User: The target is cytochrome c from Polaribacter, possibly a single domain of it.

Target sequence: MNNYFKIIKKYVLFFIVLSLTSCLTNVEDEVEIDPCLDITFSVSVKPIIDAHCVQCHGNGGIYPNLTSYNLISLVAGKIKSEVVSREMPKEESLTQDQIDAIVCWVDSGALNN

Starting nanobody, numbered sequentially: QVQLVESGGGLVQPGRSLRLSCAASGYTFSTDGVAWYRQAPGKQRELVASITDNDRTNYADSVKGRFTISRDNGKNTVYLQMNSLKPEDTAVYYCNVPAYDYWGQGTQVTVSS

Predicted complex (target, then binder):
């Protein structure tokens, strides 16, 4: 019986098991990272609204007024639907990252954070 | 066609209470923020109280601790409980859905001795 072939089969099987275990373990641990975790109103969402929405939806502008958290939060669901459908803003496009930030914030409860 | 109808206003003495109701037809309150505004003669309309679609409330400083906004989705109605009324609370009170710019016709509240 050739011991060389048994040794090679043993090492190949051991490598496969180690690789599978390491990949599965790492994938499962890294899947816990929520891409919405660091999204806040003050850092992530307000700057997008100020830069792209308040030109038209500011004080003295068209309804709804989007200048404060209180006013923005009353229409949070509408903001989400308008940016996801790309109905808003009318004359420029948000990046997908900007849309995703708004979606994350709204789906997390539109907090004043 | 959407209609918002406010009711429950009237003439009351200082220190008394009123409860305003906003009933909707052709519209369902359950998915959007709702606000109460008021406008006194010769003044700009001001936000008094608001409730988000997930029932977070906010109040003007002048009414905090005295007024309470609530929503009953089963009755398709929004309420403003106004306690410890003051002459400064005299105004026409309006129900508003900011996402769609819906407004009621208003109900008069007069607080006078």
């Amino acid at each position: 019986m050739n011991n060389y072939f048994k040794i090679i089969k043993k090492y190949v099987l051991f490598f496969i098991v180690l690789s599978l275990t390491s990949c599965l373990t790492n994938v499962e641990d890294e899947v816990e990272i929520d891409p919405c975790l660091d999204i806040t109103f003050s850092v992530s969402v307000k700057p997008i609204i100020d830069a792209h929405c308040v030109q038209c939806h500011g004080n003295g502008g068209i309804y709804p007024n989007l200048t404060s958290y209180n006013l923005i939060s009353l229409v949070a669901g509408k903001i989400k639907s308008e940016v996801v459908s790309r109905e808003m803003p009318k004359e420029e496009s948000l990046t997908q990252d900007q849309i995703d930030a708004i979606v994350c914030w709204v789906d997390s409860g539109a907090l004043n954070n | 066609q959407v209609q918002l109808v406010e009711s429950g206003g009237g003439l009351v003495q200082p220190g008394r209470s009123l409860r305003l109701s906003c009933a909707a037809s052709g519209y369902t309150f359950s998915t959007d923020g709702v606000a109460w505004y008021r406008q006194a003669p010769g003044k700009q309309r001001e936000l008094v109280a608001s409730i988000t679609d997930n029932d977070r409330t906010n109040y003007a400083d002048s009414v905090k601790g005295r007024f309470t906004i609530s929503r009953d989705n089963g009755k398709n109605t929004v309420y403003l409980q106004m306690n410890s009324l003051k002459p400064e609370d005299t105004a026409v009170y309006y129900c508003n859905v900011p996402a769609y710019d819906y407004w009621g016709q208003g109900t008069q509240v007069t607080v006078s001795s």

Model: All structures and binding outcomes here are predicted, not measured.

User: The binder's T52 in CDR2 packs against target S73, and its N96 in CDR3 hydrogen-bonds to target Y63. Would T52H+N96F make predicted binding worse or better?

Model: Much worse. No reliable pose emerges. The two rings may crowd the interface, but their effects can't be separated.

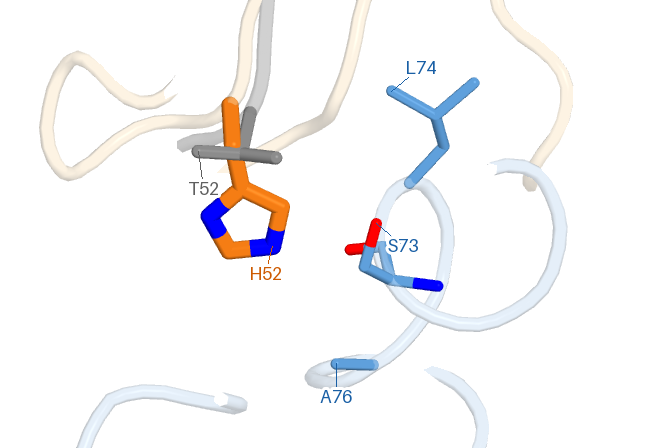
T52H near target S73, L74 and A76, overlaid on the earlier pose, with old side chain gray, new orange and target blue. Here and below, any dashes link polar atoms that lie close in one sampled model; the text follows the consensus of the predictions, so the two can differ.

User: D53 in CDR2 has no stable target contact. Is predicted binding preserved with D53E?

Model: Preserved and improved. E53 hydrogen-bonds to the backbone of target G77, probably thanks to its extra methylene, and binder N54 now packs against target G109. This mutant becomes the reference.

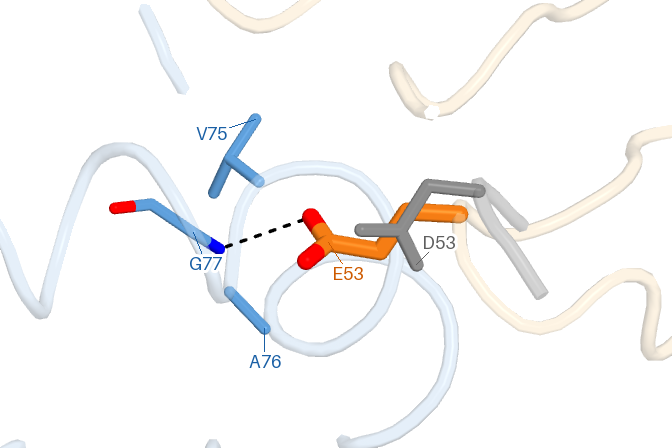
D53E beside target V75, A76 and G77.

User: E53S replaces that partner of target G77. Predicted gain, loss, or wash?

Model: A large loss. S53 makes no lasting contact; like aspartate, it seems too short to reach.

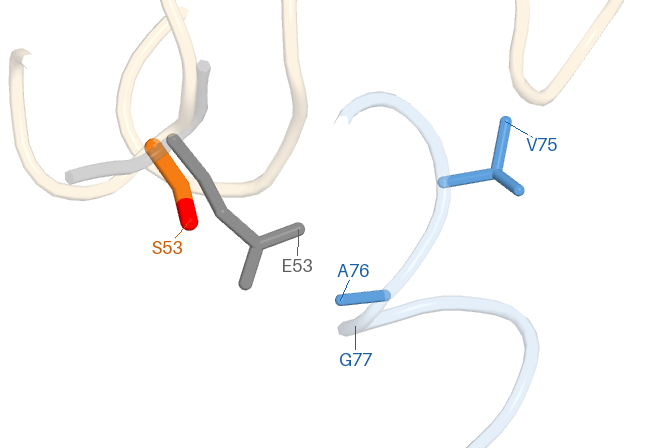
E53S beside target V75, A76 and G77.

User: Binder R56 in CDR2 hydrogen-bonds to the target backbone at G109 and A110 and packs against L111, while binder N96 bonds to target Y63. Is R56M+N96R predicted tighter, looser, or the same?

Model: Far looser. M56 only grazes target Y69, R96 has no stable partner, and binder P98 and D101 leave Y63. Backbone bonds gained at target L74 and G109 apparently can't make up for disrupting both sites.

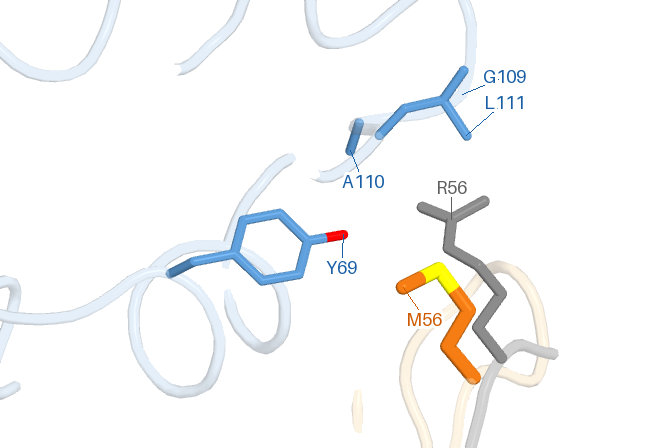
R56M with target Y69, G109, A110 and L111.

User: E53 bonds to target G77, and N58 in CDR2 just brushes target N70. Would E53T+N58T help or hurt in the model?

Model: It hurts badly, leaving no dependable pose. Shortening residue 53 could be enough, judging by serine, though T58 may contribute.

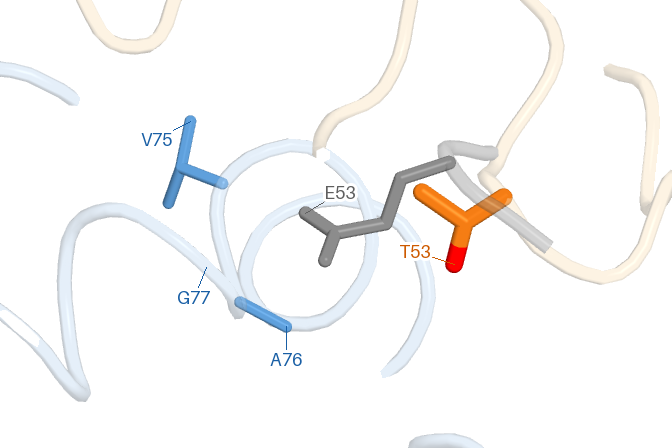
E53T beside target V75, A76 and G77.

User: Does predicted binding survive E53H+R56T, which replaces the residues bonding to target G77, G109 and A110?

Model: No, it falls sharply, and the complex can't be placed with confidence. Losing two long side chains that reach the target's backbone is a plausible cause.

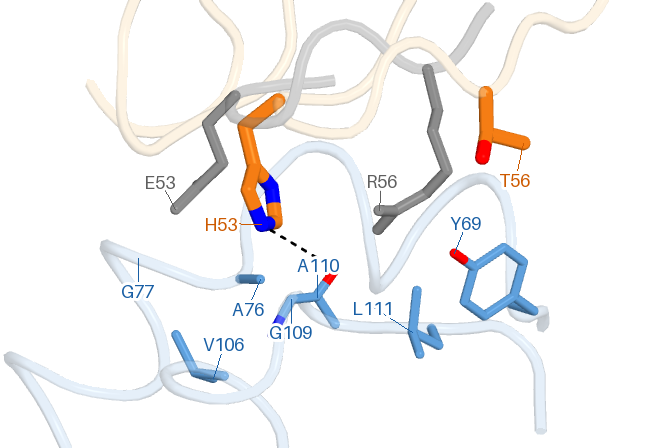
E53H+R56T with target Y69, A76, G77, V106 and G109 to L111.

User: In CDR3, N96 hydrogen-bonds to target Y63 and D101 packs against it. Is N96D+D101N a computed gain, loss, or wash?

Model: A gain, and the new reference. D96 both bonds to and packs against Y63, while N101 keeps its packing. A carboxylate at 96 may accept the tyrosine hydroxyl's hydrogen bond better, but neither mutation is tested alone.

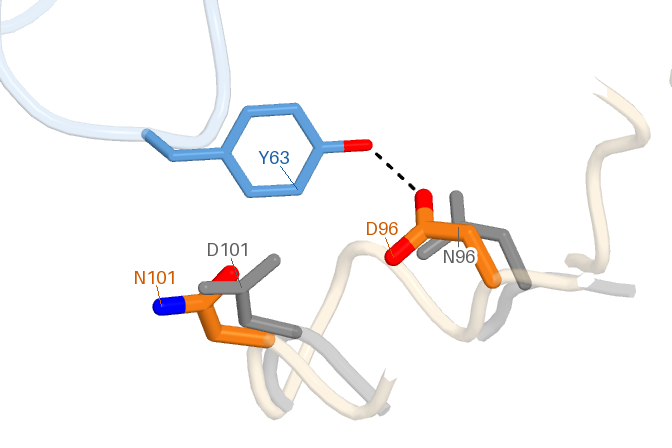
N96D+D101N around target Y63.

User: In CDR2, S50 rests on target L74 and N54 on target G109. What's the predicted verdict on S50P+N54G?

Model: Much looser. P50 still meets L74, but G54 loses its contact. Proline may also strain the strand, so the cost could come from either.

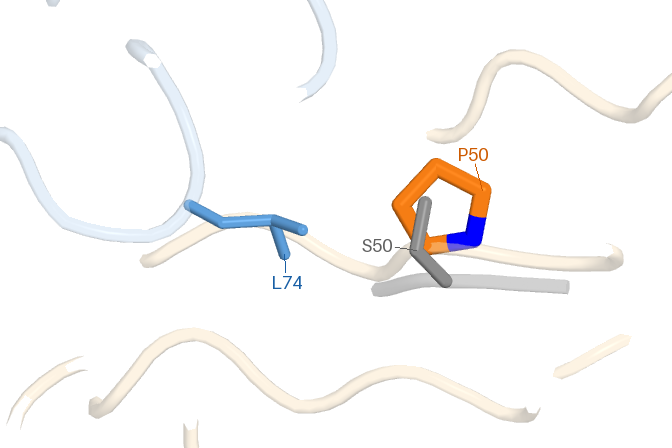
S50P against target L74.

User: F29 in CDR1 has no regular target contact, and N54 packs against target G109. Would F29I+N54Y be expected to bind worse or better?

Model: Better, so both mutations join the reference. Y54 hydrogen-bonds to the backbone of target V106 and lies against G109 and A110. Binder G33 regains a backbone bond with target L74, and binder A99 picks up target V75. A ring with a hydroxyl tip plausibly suits this exposed backbone. I29 still has no steady contact, though an indirect effect remains possible.

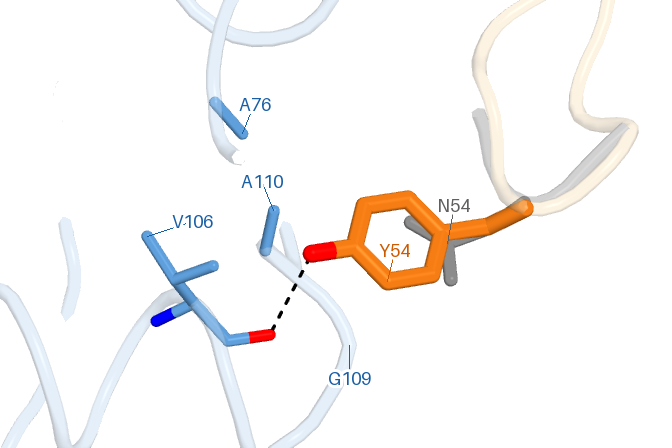
N54Y with target A76, V106, G109 and A110.

User: Binder T52 sits against target S73, and binder N101 against target Y63. Is modelled binding retained with T52V+N101S?

Model: No, it's greatly reduced, with no trustworthy pose. Valine keeps threonine's shape without its hydroxyl, and serine is smaller than asparagine; either difference might matter.

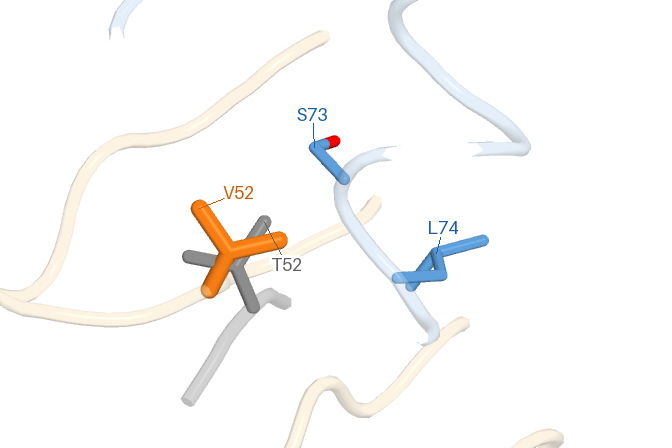
T52V beside target S73 and L74.

User: In CDR3, A99 packs against target V75 and K78, and Y100 against K78. A99D+Y100Q: predicted gain, loss, or wash?

Model: A heavy loss. D99 keeps both contacts, but Q100 hardly reaches K78, and the reference's hydrogen bond from framework Y37 to target Y63 disappears. This patch may prefer nonpolar packing, despite the lysine's charge.

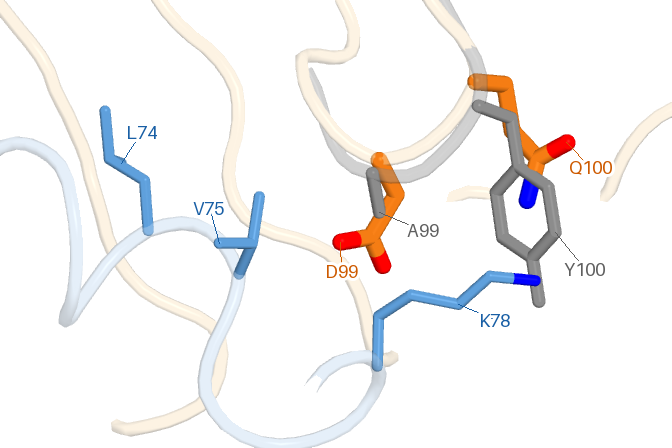
A99D+Y100Q with target L74, V75 and K78.

User: G33 in CDR1 bonds backbone to backbone with target L74. Does G33E come out tighter, looser, or the same in the prediction?

Model: Far looser, with no convincing pose. So close an approach to the target helix probably leaves no room for glutamate.

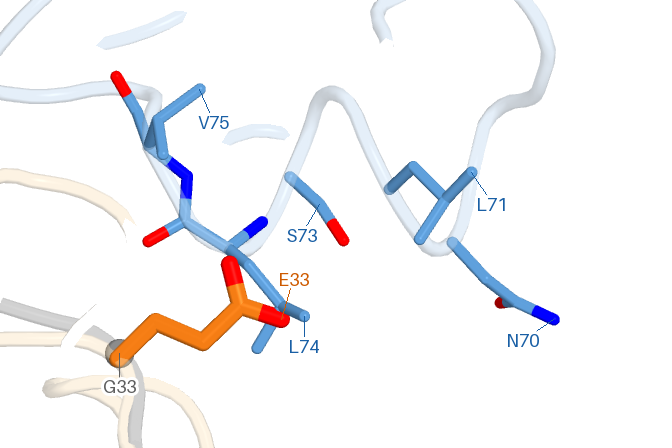
G33E overlaid on the earlier pose, with target N70, L71, S73, L74 and V75.

User: Binder Y54 engages target V106, G109 and A110, while binder N58 bonds to and packs against target N70. Would Y54T+N58Q worsen or improve predicted binding?

Model: It worsens it greatly. Q58 keeps N70 and adds a hydrogen bond to target S73, but T54 only skims G109, and the bond from binder Y37 to target Y63 goes. The missing ring is a suspect, though Q58 could share the cost.

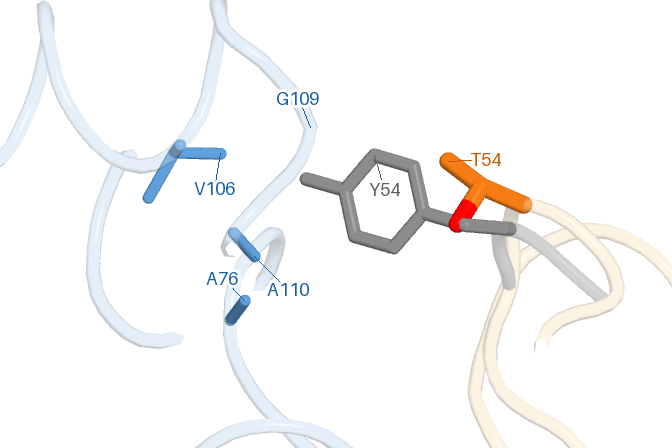
Y54T with target A76, V106, G109 and A110.

User: Binder N101 packs against target Y63. Is binding expected to hold with N101L?

Model: No, it's reduced. L101 still packs against Y63, so the contacts don't explain the drop.

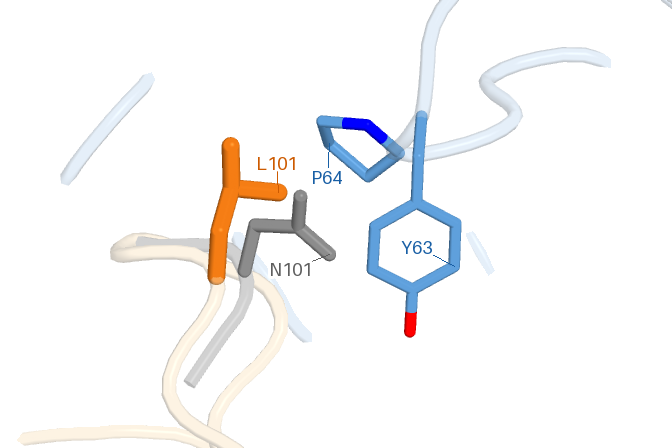
N101L beside target Y63 and P64.

User: Y54G removes the ring that meets target V106, G109 and A110. Computed gain, loss, or wash?

Model: A loss. G54 holds no contact, and neighboring E53 loses its bond to target G77, suggesting the tyrosine also steadies CDR2. The drop is milder than with Y54T+N58Q, so the missing ring may not explain all of that result.

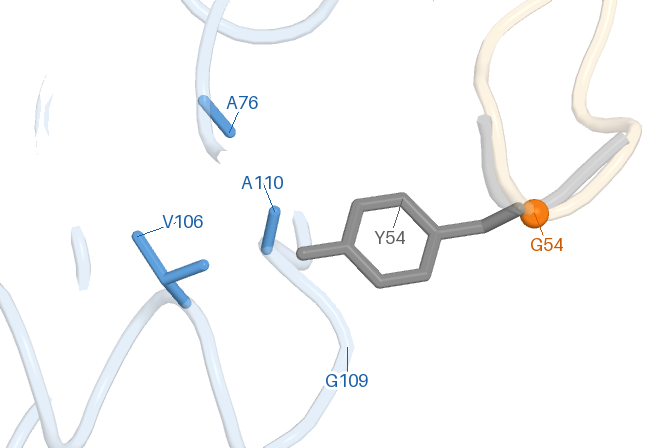
Y54G with target A76, V106, G109 and A110.

User: Binder D96 bonds to and packs against target Y63. What's the predicted verdict on D96E?

Model: Looser. E96 keeps both interactions, but binder P98 trades its packing on Y63 for a backbone hydrogen bond. The binder's G33 and Y37 also lose their bonds to target L74 and Y63. The longer side chain probably nudges the interface out of place.

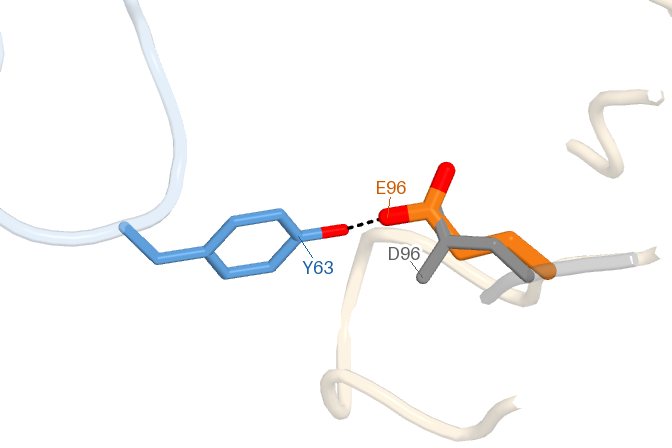
D96E beside target Y63.

User: Which design is best overall?

Model: The one carrying F29I+D53E+N54Y+N96D+D101N. It is predicted to bind far better than the start, with a confidently modelled interface.

Its sequence is: QVQLVESGGGLVQPGRSLRLSCAASGYTISTDGVAWYRQAPGKQRELVASITEYDRTNYADSVKGRFTISRDNGKNTVYLQMNSLKPEDTAVYYCDVPAYNYWGQGTQVTVSS

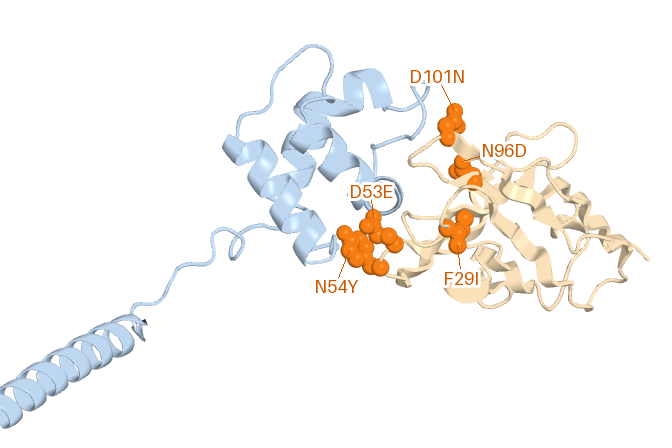
The final complex, target pale blue and binder pale orange, with side chains that differ from the start as orange spheres.

User: What does this target want from a binder?

Model: The predictions favor surrounding target Y63 with hydrogen bonds from binder Y37 and D96 and packing from P98, N101 and W103. Short, polar side chains do best at 96 and 101; glutamate and leucine, respectively, fare worse despite keeping their contacts.

Along the target's helical stretch from N70 to K78, they favor glycine at binder 33 and compact residues at 50, 52 and 58, with A99 and aromatic Y100 packing against K78. Exposed target backbone suits long side chains with hydrogen-bonding tips: binder E53 for G77, Y54 for V106, and R56 for G109 and A110 as well as the target's Y69.

They disfavor shortening 53 or 54 and putting glutamate at 33. Proline at 50, replacing T52 or R56, large residues like phenylalanine or arginine at 96, and polar swaps at 99 and 100 also look risky, though that evidence comes only from paired mutations.